The target was a protein-tyrosine-phosphatase from Paracoccaceae, or possibly one domain of it, with the sequence: MIVEVICHANICRSPVAAALLEQTSGLHVKSSGLHAVPNQPADRRMIEFLGGELSSLLGHRSSRFSDRKPPTADLVLVMERSQKRHVLELVPHLTGRTMLFGQWLEGEPDIADPFGRSDADYEFTIGLLRVAASTWLERLSGME

The starting design was a minibinder of 67 residues: MTIKEKFDKVDKFYYKKGIKFSKKQKDVLIEVLEYLNKKLGDKDSVVDILTKDKSPFAFLLYLEINA

The site on the target combined helical residues (Leu88, Pro92, His93, Trp136, Arg139, Leu140), strand residues (Leu75, Thr98, Met99) and loop residues (Met1, Asp74, Thr95, Gly96, Arg97, Gln103, Trp104, Met143). The binder's second and third helices met the stretch from Leu88 to Thr95, and its fourth helix ran from the target's Asp74 and Arg97 across to Trp104. All structures and binding outcomes described here were computed, and none was measured. Each mutant was made from the running best, initially the starting design, and compared with it. Changes were always to the binder.

The first mutant had threonine in place of Leu40, a second-helix residue that packed against the target's Pro92 and His93. When introduced into this binder, the change was predicted to impair binding severely, and it was dropped. No reliable bound arrangement emerged. Threonine is shorter and more polar than leucine, and probably covered the two target rings poorly.

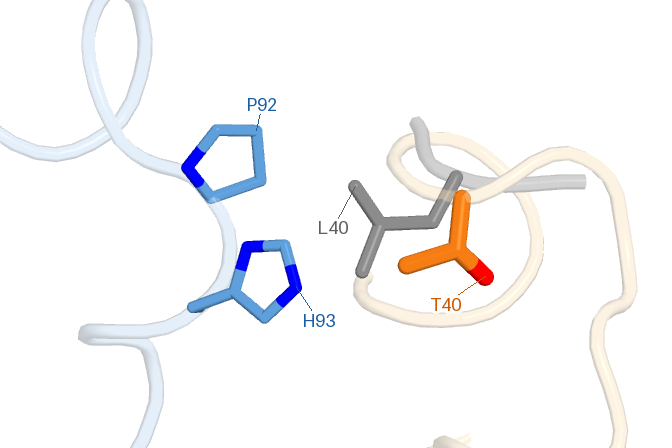
Threonine in place of Leu40, laid onto the earlier pose near the target's Pro92 and His93, with the old side chain gray, the new one orange and target residues blue. Dashes in these pictures mark polar contacts in a single prediction; the discussion ignores those that don't recur across predictions.

The second mutant had proline in place of Glu64, which lay in the fourth helix against the target's Trp104. The change likely disfavored complex formation by a wide margin. The model could not place the binder with confidence. Proline lacks the amide hydrogen that a helix needs, so it may have distorted this part of the binding surface.

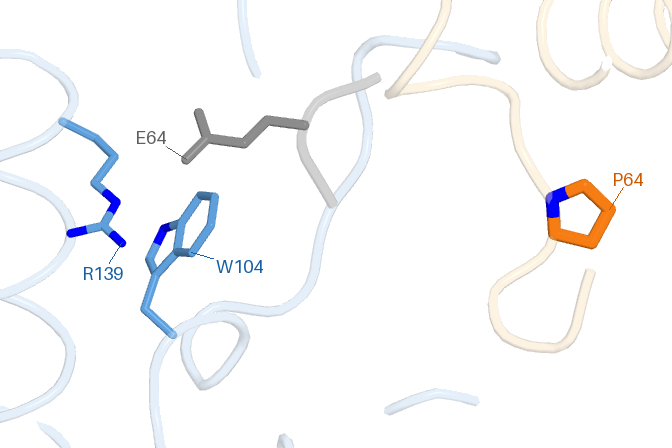
Proline in place of Glu64, laid onto the earlier pose near the target's Trp104 and Arg139.

The third mutant had tyrosine in place of Lys39 and phenylalanine in place of Leu40. The lysine had formed a salt bridge with the target's Glu89 and touched Pro92, while the leucine covered Pro92 and His93. For the binder carrying both changes, the predicted association was strongly disfavored relative to the running best. Its position on the target was uncertain. Loss of the charge pair or crowding by adjacent rings could have been responsible, but this mutant could not distinguish them.

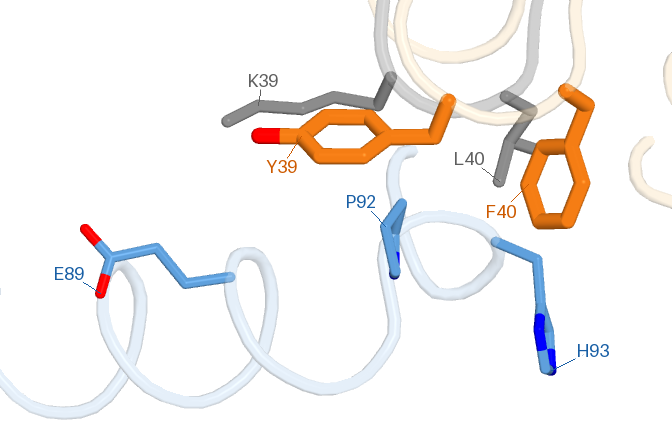
Tyrosine in place of Lys39 and phenylalanine in place of Leu40, with the target's Glu89, Pro92 and His93.

The fourth mutant had tyrosine in place of Phe59, whose ring rested on the target's Gly96 from the fourth helix. As a variant of the running best, it was predicted to be a much weaker binder. It yielded no dependable complex. Glycine lets a ring approach the backbone closely, and the added hydroxyl may have found neither room nor a hydrogen-bond partner.

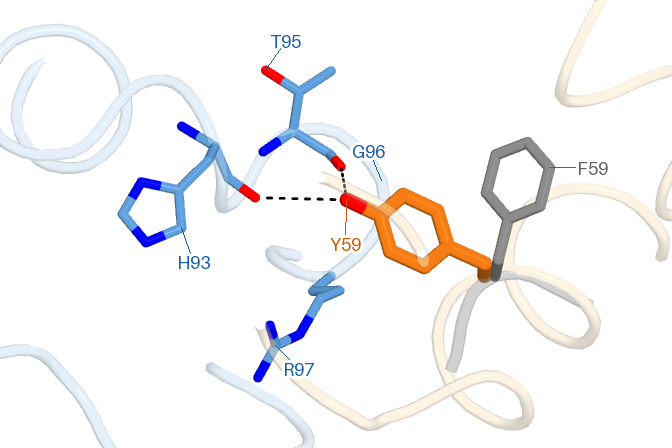
Tyrosine in place of Phe59, with the target's His93, Thr95, Gly96 and Arg97.

The fifth mutant had tryptophan in place of Tyr62, about one helical turn further on, which also lay against the target's Gly96. Introduced into this binder, the change was a predicted improvement for binding, and the mutant became the running best. Tryptophan kept the Gly96 contact and also reached the target's Met99. Its broader ring presumably buried more nonpolar surface, enough to outweigh the loss of contacts between the binder's Val32 and the target's Thr95, and between the binder's Glu64 and the target's Trp104.

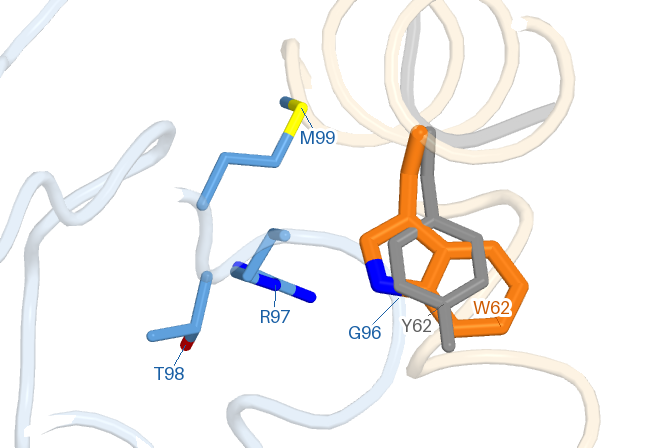
Tryptophan in place of Tyr62, with the target's Gly96, Arg97, Thr98 and Met99.

The sixth mutant, built on the Trp62 design, had isoleucine in place of Leu50 and glutamate in place of Ser55. The third-helix leucine had only grazed the target's Thr95, and the fourth-helix serine had made slight contact with its Asp74 and Arg97. Predicted binding by this variant trailed that of the running best by a long way. No convincing pose was found. Glutamate might have been repelled by Asp74, or the branched isoleucine might have disturbed helix packing.

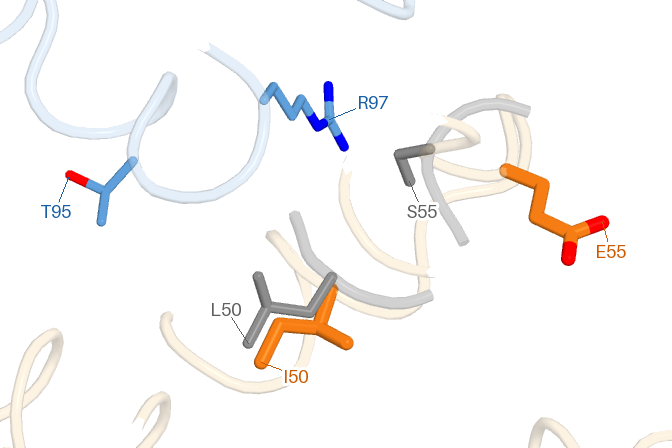
Isoleucine in place of Leu50 and glutamate in place of Ser55, with the target's Thr95 and Arg97.

The seventh mutant had asparagine in place of Lys52, a loop residue without a persistent target contact, and tyrosine in place of Trp62, which covered the target's Gly96 and Met99. Together, the changes were predicted to impair binding greatly. The binding mode was left unresolved. Returning to tyrosine presumably gave up the advantage of the larger ring, although the loop change may have added to the loss.

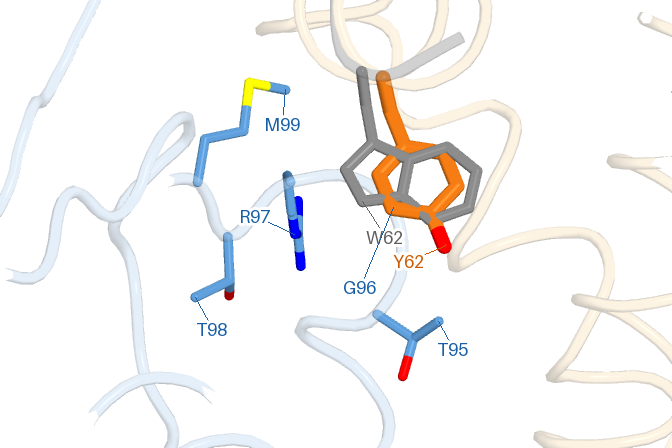
Tyrosine in place of Trp62, with the target's Thr95, Gly96, Arg97, Thr98 and Met99.

The eighth mutant had glutamate in place of Lys39, which touched the target's Pro92, and alanine in place of Leu61, which packed on its Met99 from the fourth helix. The pair likely disfavored complex formation heavily. The binder could not be positioned reliably. Alanine may have left a cavity beside Met99, and glutamate would have brought a negative charge near the target's Glu89, so either could have contributed.

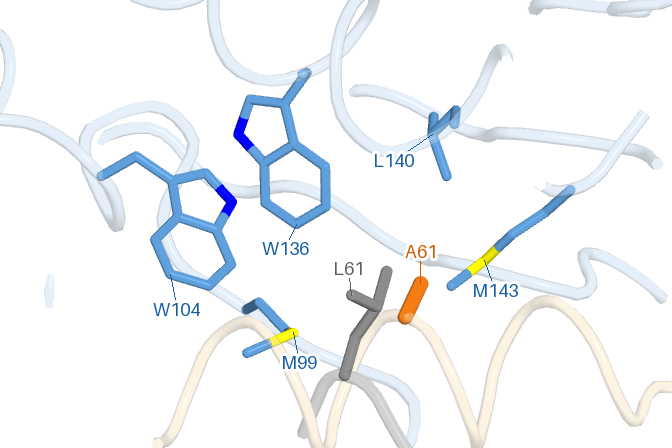
Alanine in place of Leu61, with the target's Met99, Trp104, Trp136, Leu140 and Met143.

The ninth mutant had glutamate in place of Tyr35, a second-helix residue lying against the target's Thr95. For the binder carrying this change, the computed association was markedly disfavored relative to the running best. Glutamate scarcely reached Thr95. A flexible, charged side chain was probably a poor substitute for the flat packing surface of the ring.

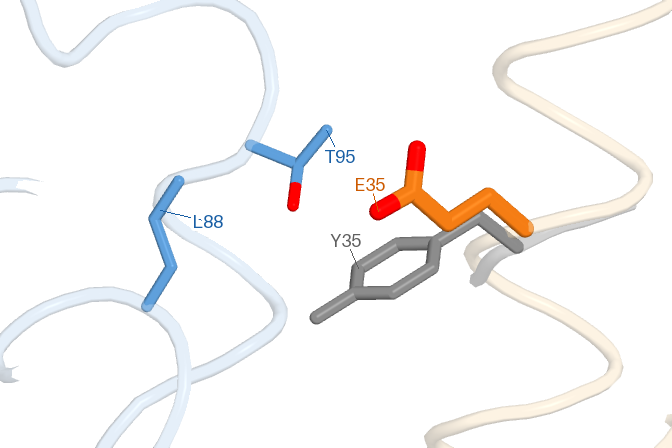
Glutamate in place of Tyr35, with the target's Leu88 and Thr95.

The tenth mutant had leucine in place of Phe57, which sat early in the fourth helix against the target's Met1, Leu140 and Met143. As a variant of the running best, it was expected to bind far more weakly. Leucine retained Leu140 and Met143 but lost Met1. In this background, the smaller side chain may have filled the hydrophobic patch less completely.

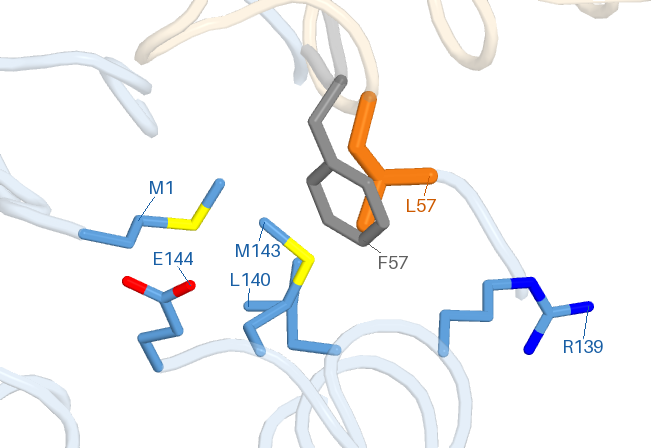
Leucine in place of Phe57, with the target's Met1, Arg139, Leu140, Met143 and Glu144.

The eleventh mutant had asparagine in place of Asp42, a loop residue with no lasting target contact, and tyrosine in place of Trp62, the ring over the target's Gly96 and Met99. The combination was a large predicted setback for binding. Asn42 also stayed clear of the target, and Tyr62 touched Gly96 alone. The binder regained the contact from Val32 to the target's Thr95 and the salt bridge from Lys39 to its Glu89, evidently without compensating. This fitted a role for the Met99 contact, though an effect of Asn42 could not be excluded.

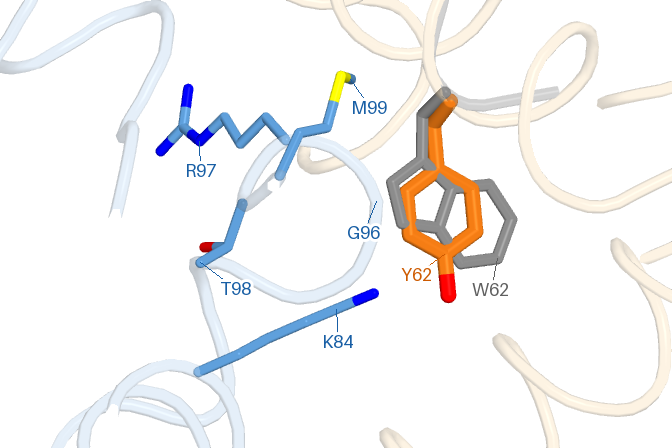
Tyrosine in place of Trp62, with the target's Lys84, Gly96, Arg97, Thr98 and Met99.

The twelfth mutant had lysine in place of Glu34, a second-helix residue that did not regularly touch the target, and leucine in place of Phe57, which met the target's Met1, Leu140 and Met143. Modelled binding by this variant fell far short of the running best. The binder shifted on the target, Lys34 found no stable partner, and Leu57 held only Met143. The charge reversal apparently did not offset the reduced packing.

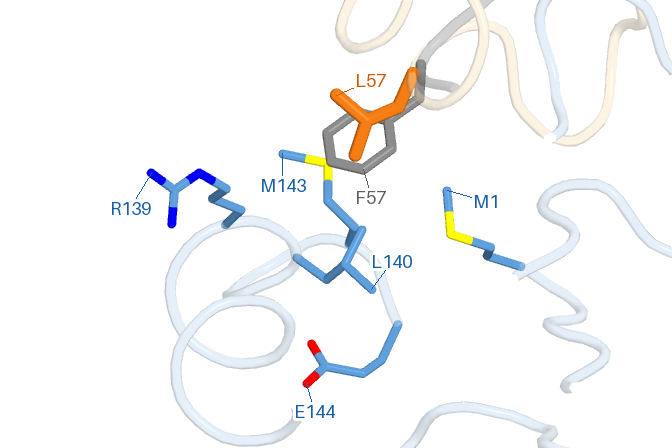
Leucine in place of Phe57 in the mutant also carrying Lys34, with the target's Met1, Arg139, Leu140, Met143 and Glu144.

The thirteenth mutant had glutamine in place of Phe59, the ring resting on the target's Gly96. When introduced into this binder, the change was predicted to impair binding sharply. No trustworthy pose resulted. Both glutamine and tyrosine had put a polar group here, which suggested a preference for a wholly nonpolar side chain.

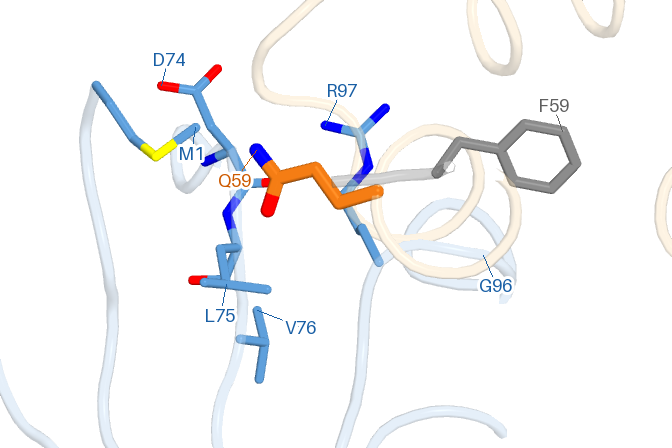
Glutamine in place of Phe59, laid onto the earlier pose near the target's Asp74, Leu75, Gly96 and Arg97.

The fourteenth mutant had glutamate in place of Tyr35, which lay on the target's Thr95, and leucine in place of Phe57, which lay on its Met1, Leu140 and Met143. These changes likely disfavored complex formation to a large degree. Glu35 only brushed Thr95, Leu57 touched Met1 and Met143 but not Leu140, and the binder's Glu64 regained the target's Trp104. Each change had been unfavorable alone, and the recovered contact seemed insufficient to make up for them.

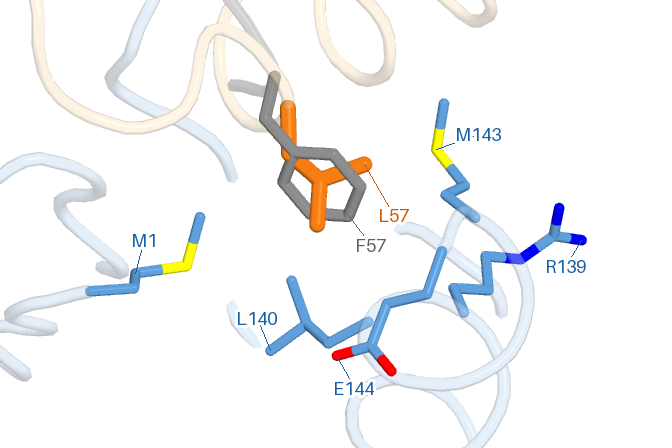
Leucine in place of Phe57 in the mutant also carrying Glu35, with the target's Met1, Arg139, Leu140, Met143 and Glu144.

The fifteenth mutant had methionine in place of Pro56, a fourth-helix residue with no consistent target contact, and leucine in place of Phe57, its neighbor on the target's Met1, Leu140 and Met143. For the binder carrying both, the predicted association was strongly favored over the running best, and both changes were carried forward. Met56 made no stable contact, and Leu57 packed on Leu140 and Met143, as it had when introduced alone. Elsewhere, the binder's Ser55 gained a hydrogen bond to the backbone of the target's Asp74, and its Leu61 reached the target's Trp104. The binder's Lys52 also came near the target's Arg97, a potentially repulsive pairing. Comparison with the tenth mutant showed that Met56 made the difference when Leu57 was present, perhaps because removing proline let the helix seat differently. Methionine was not tested alongside Phe57, so the value of the leucine itself remained unknown.

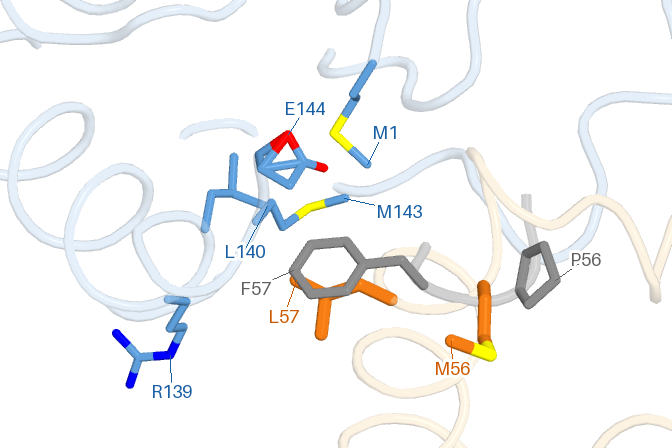
Methionine in place of Pro56 and leucine in place of Phe57, with the target's Met1, Arg139, Leu140, Met143 and Glu144.

The sixteenth mutant, built on the design with Met56, Leu57 and Trp62, had phenylalanine in place of Leu40, which still packed against the target's Pro92 and His93. As a variant of the running best, it was predicted to be a far weaker binder and was not retained. Its placement on the target was unreliable. Since the smaller threonine had also fared poorly, this position appeared to need leucine's size and shape as well as its hydrophobicity.

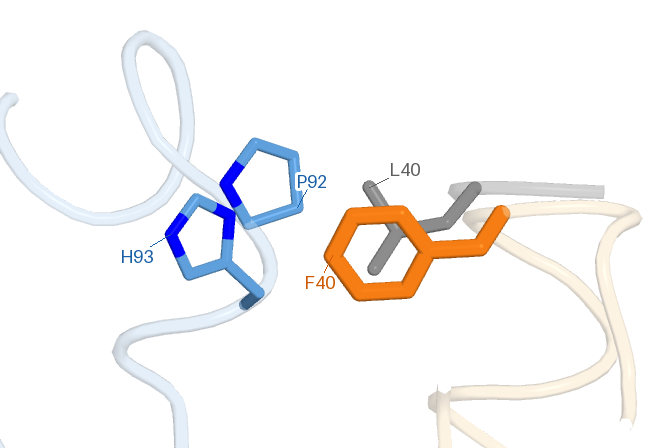
Phenylalanine in place of Leu40, with the target's Pro92 and His93.

The best design overall was the fifteenth mutant, with methionine in place of Pro56, leucine in place of Phe57 and tryptophan in place of Tyr62. Its interface was modelled with confidence, and its predicted binding far surpassed that of the starting design.

Its sequence was: MTIKEKFDKVDKFYYKKGIKFSKKQKDVLIEVLEYLNKKLGDKDSVVDILTKDKSMLAFLLWLEINA

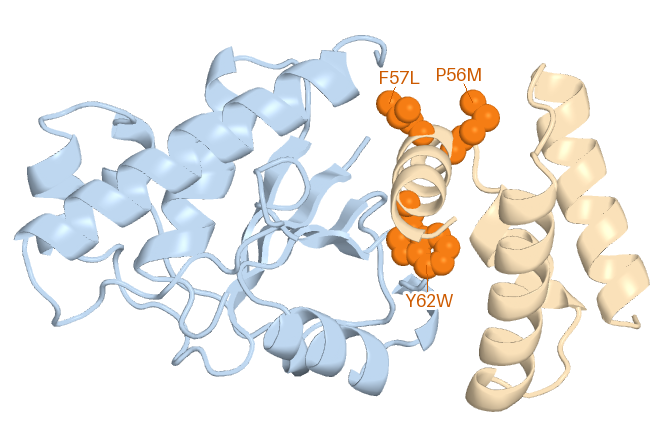
The whole final complex, with the target pale blue, the binder pale orange and the side chains that differ from the start as orange spheres.

Overall, the predictions favored a largely nonpolar fourth-helix face on the binder, with phenylalanine at 59 on the target's Gly96 and tryptophan at 62 spanning Gly96 and Met99. They favored leucine at 57, on the target's Leu140 and Met143, only when methionine occupied 56. In the best model, the binder's Leu61 and Ile65 covered the target's Met99 and Trp104, Ala58 fitted against Leu75 and Arg97, and the small, polar Ser55 hydrogen-bonded to Arg97 and the Asp74 backbone, although none of these was tested alone. On the second helix, the predictions favored tyrosine at 35 against the target's Thr95 and leucine at 40 against Pro92 and His93. They argued against threonine or phenylalanine at 40, glutamate at 35, polar groups at 59, proline at 64, and leucine at 57 beside Pro56. Replacing the binder's Lys39, Leu50, Ser55 or Leu61 was also unfavorable, but only paired changes were tried, so the case for keeping each was less certain.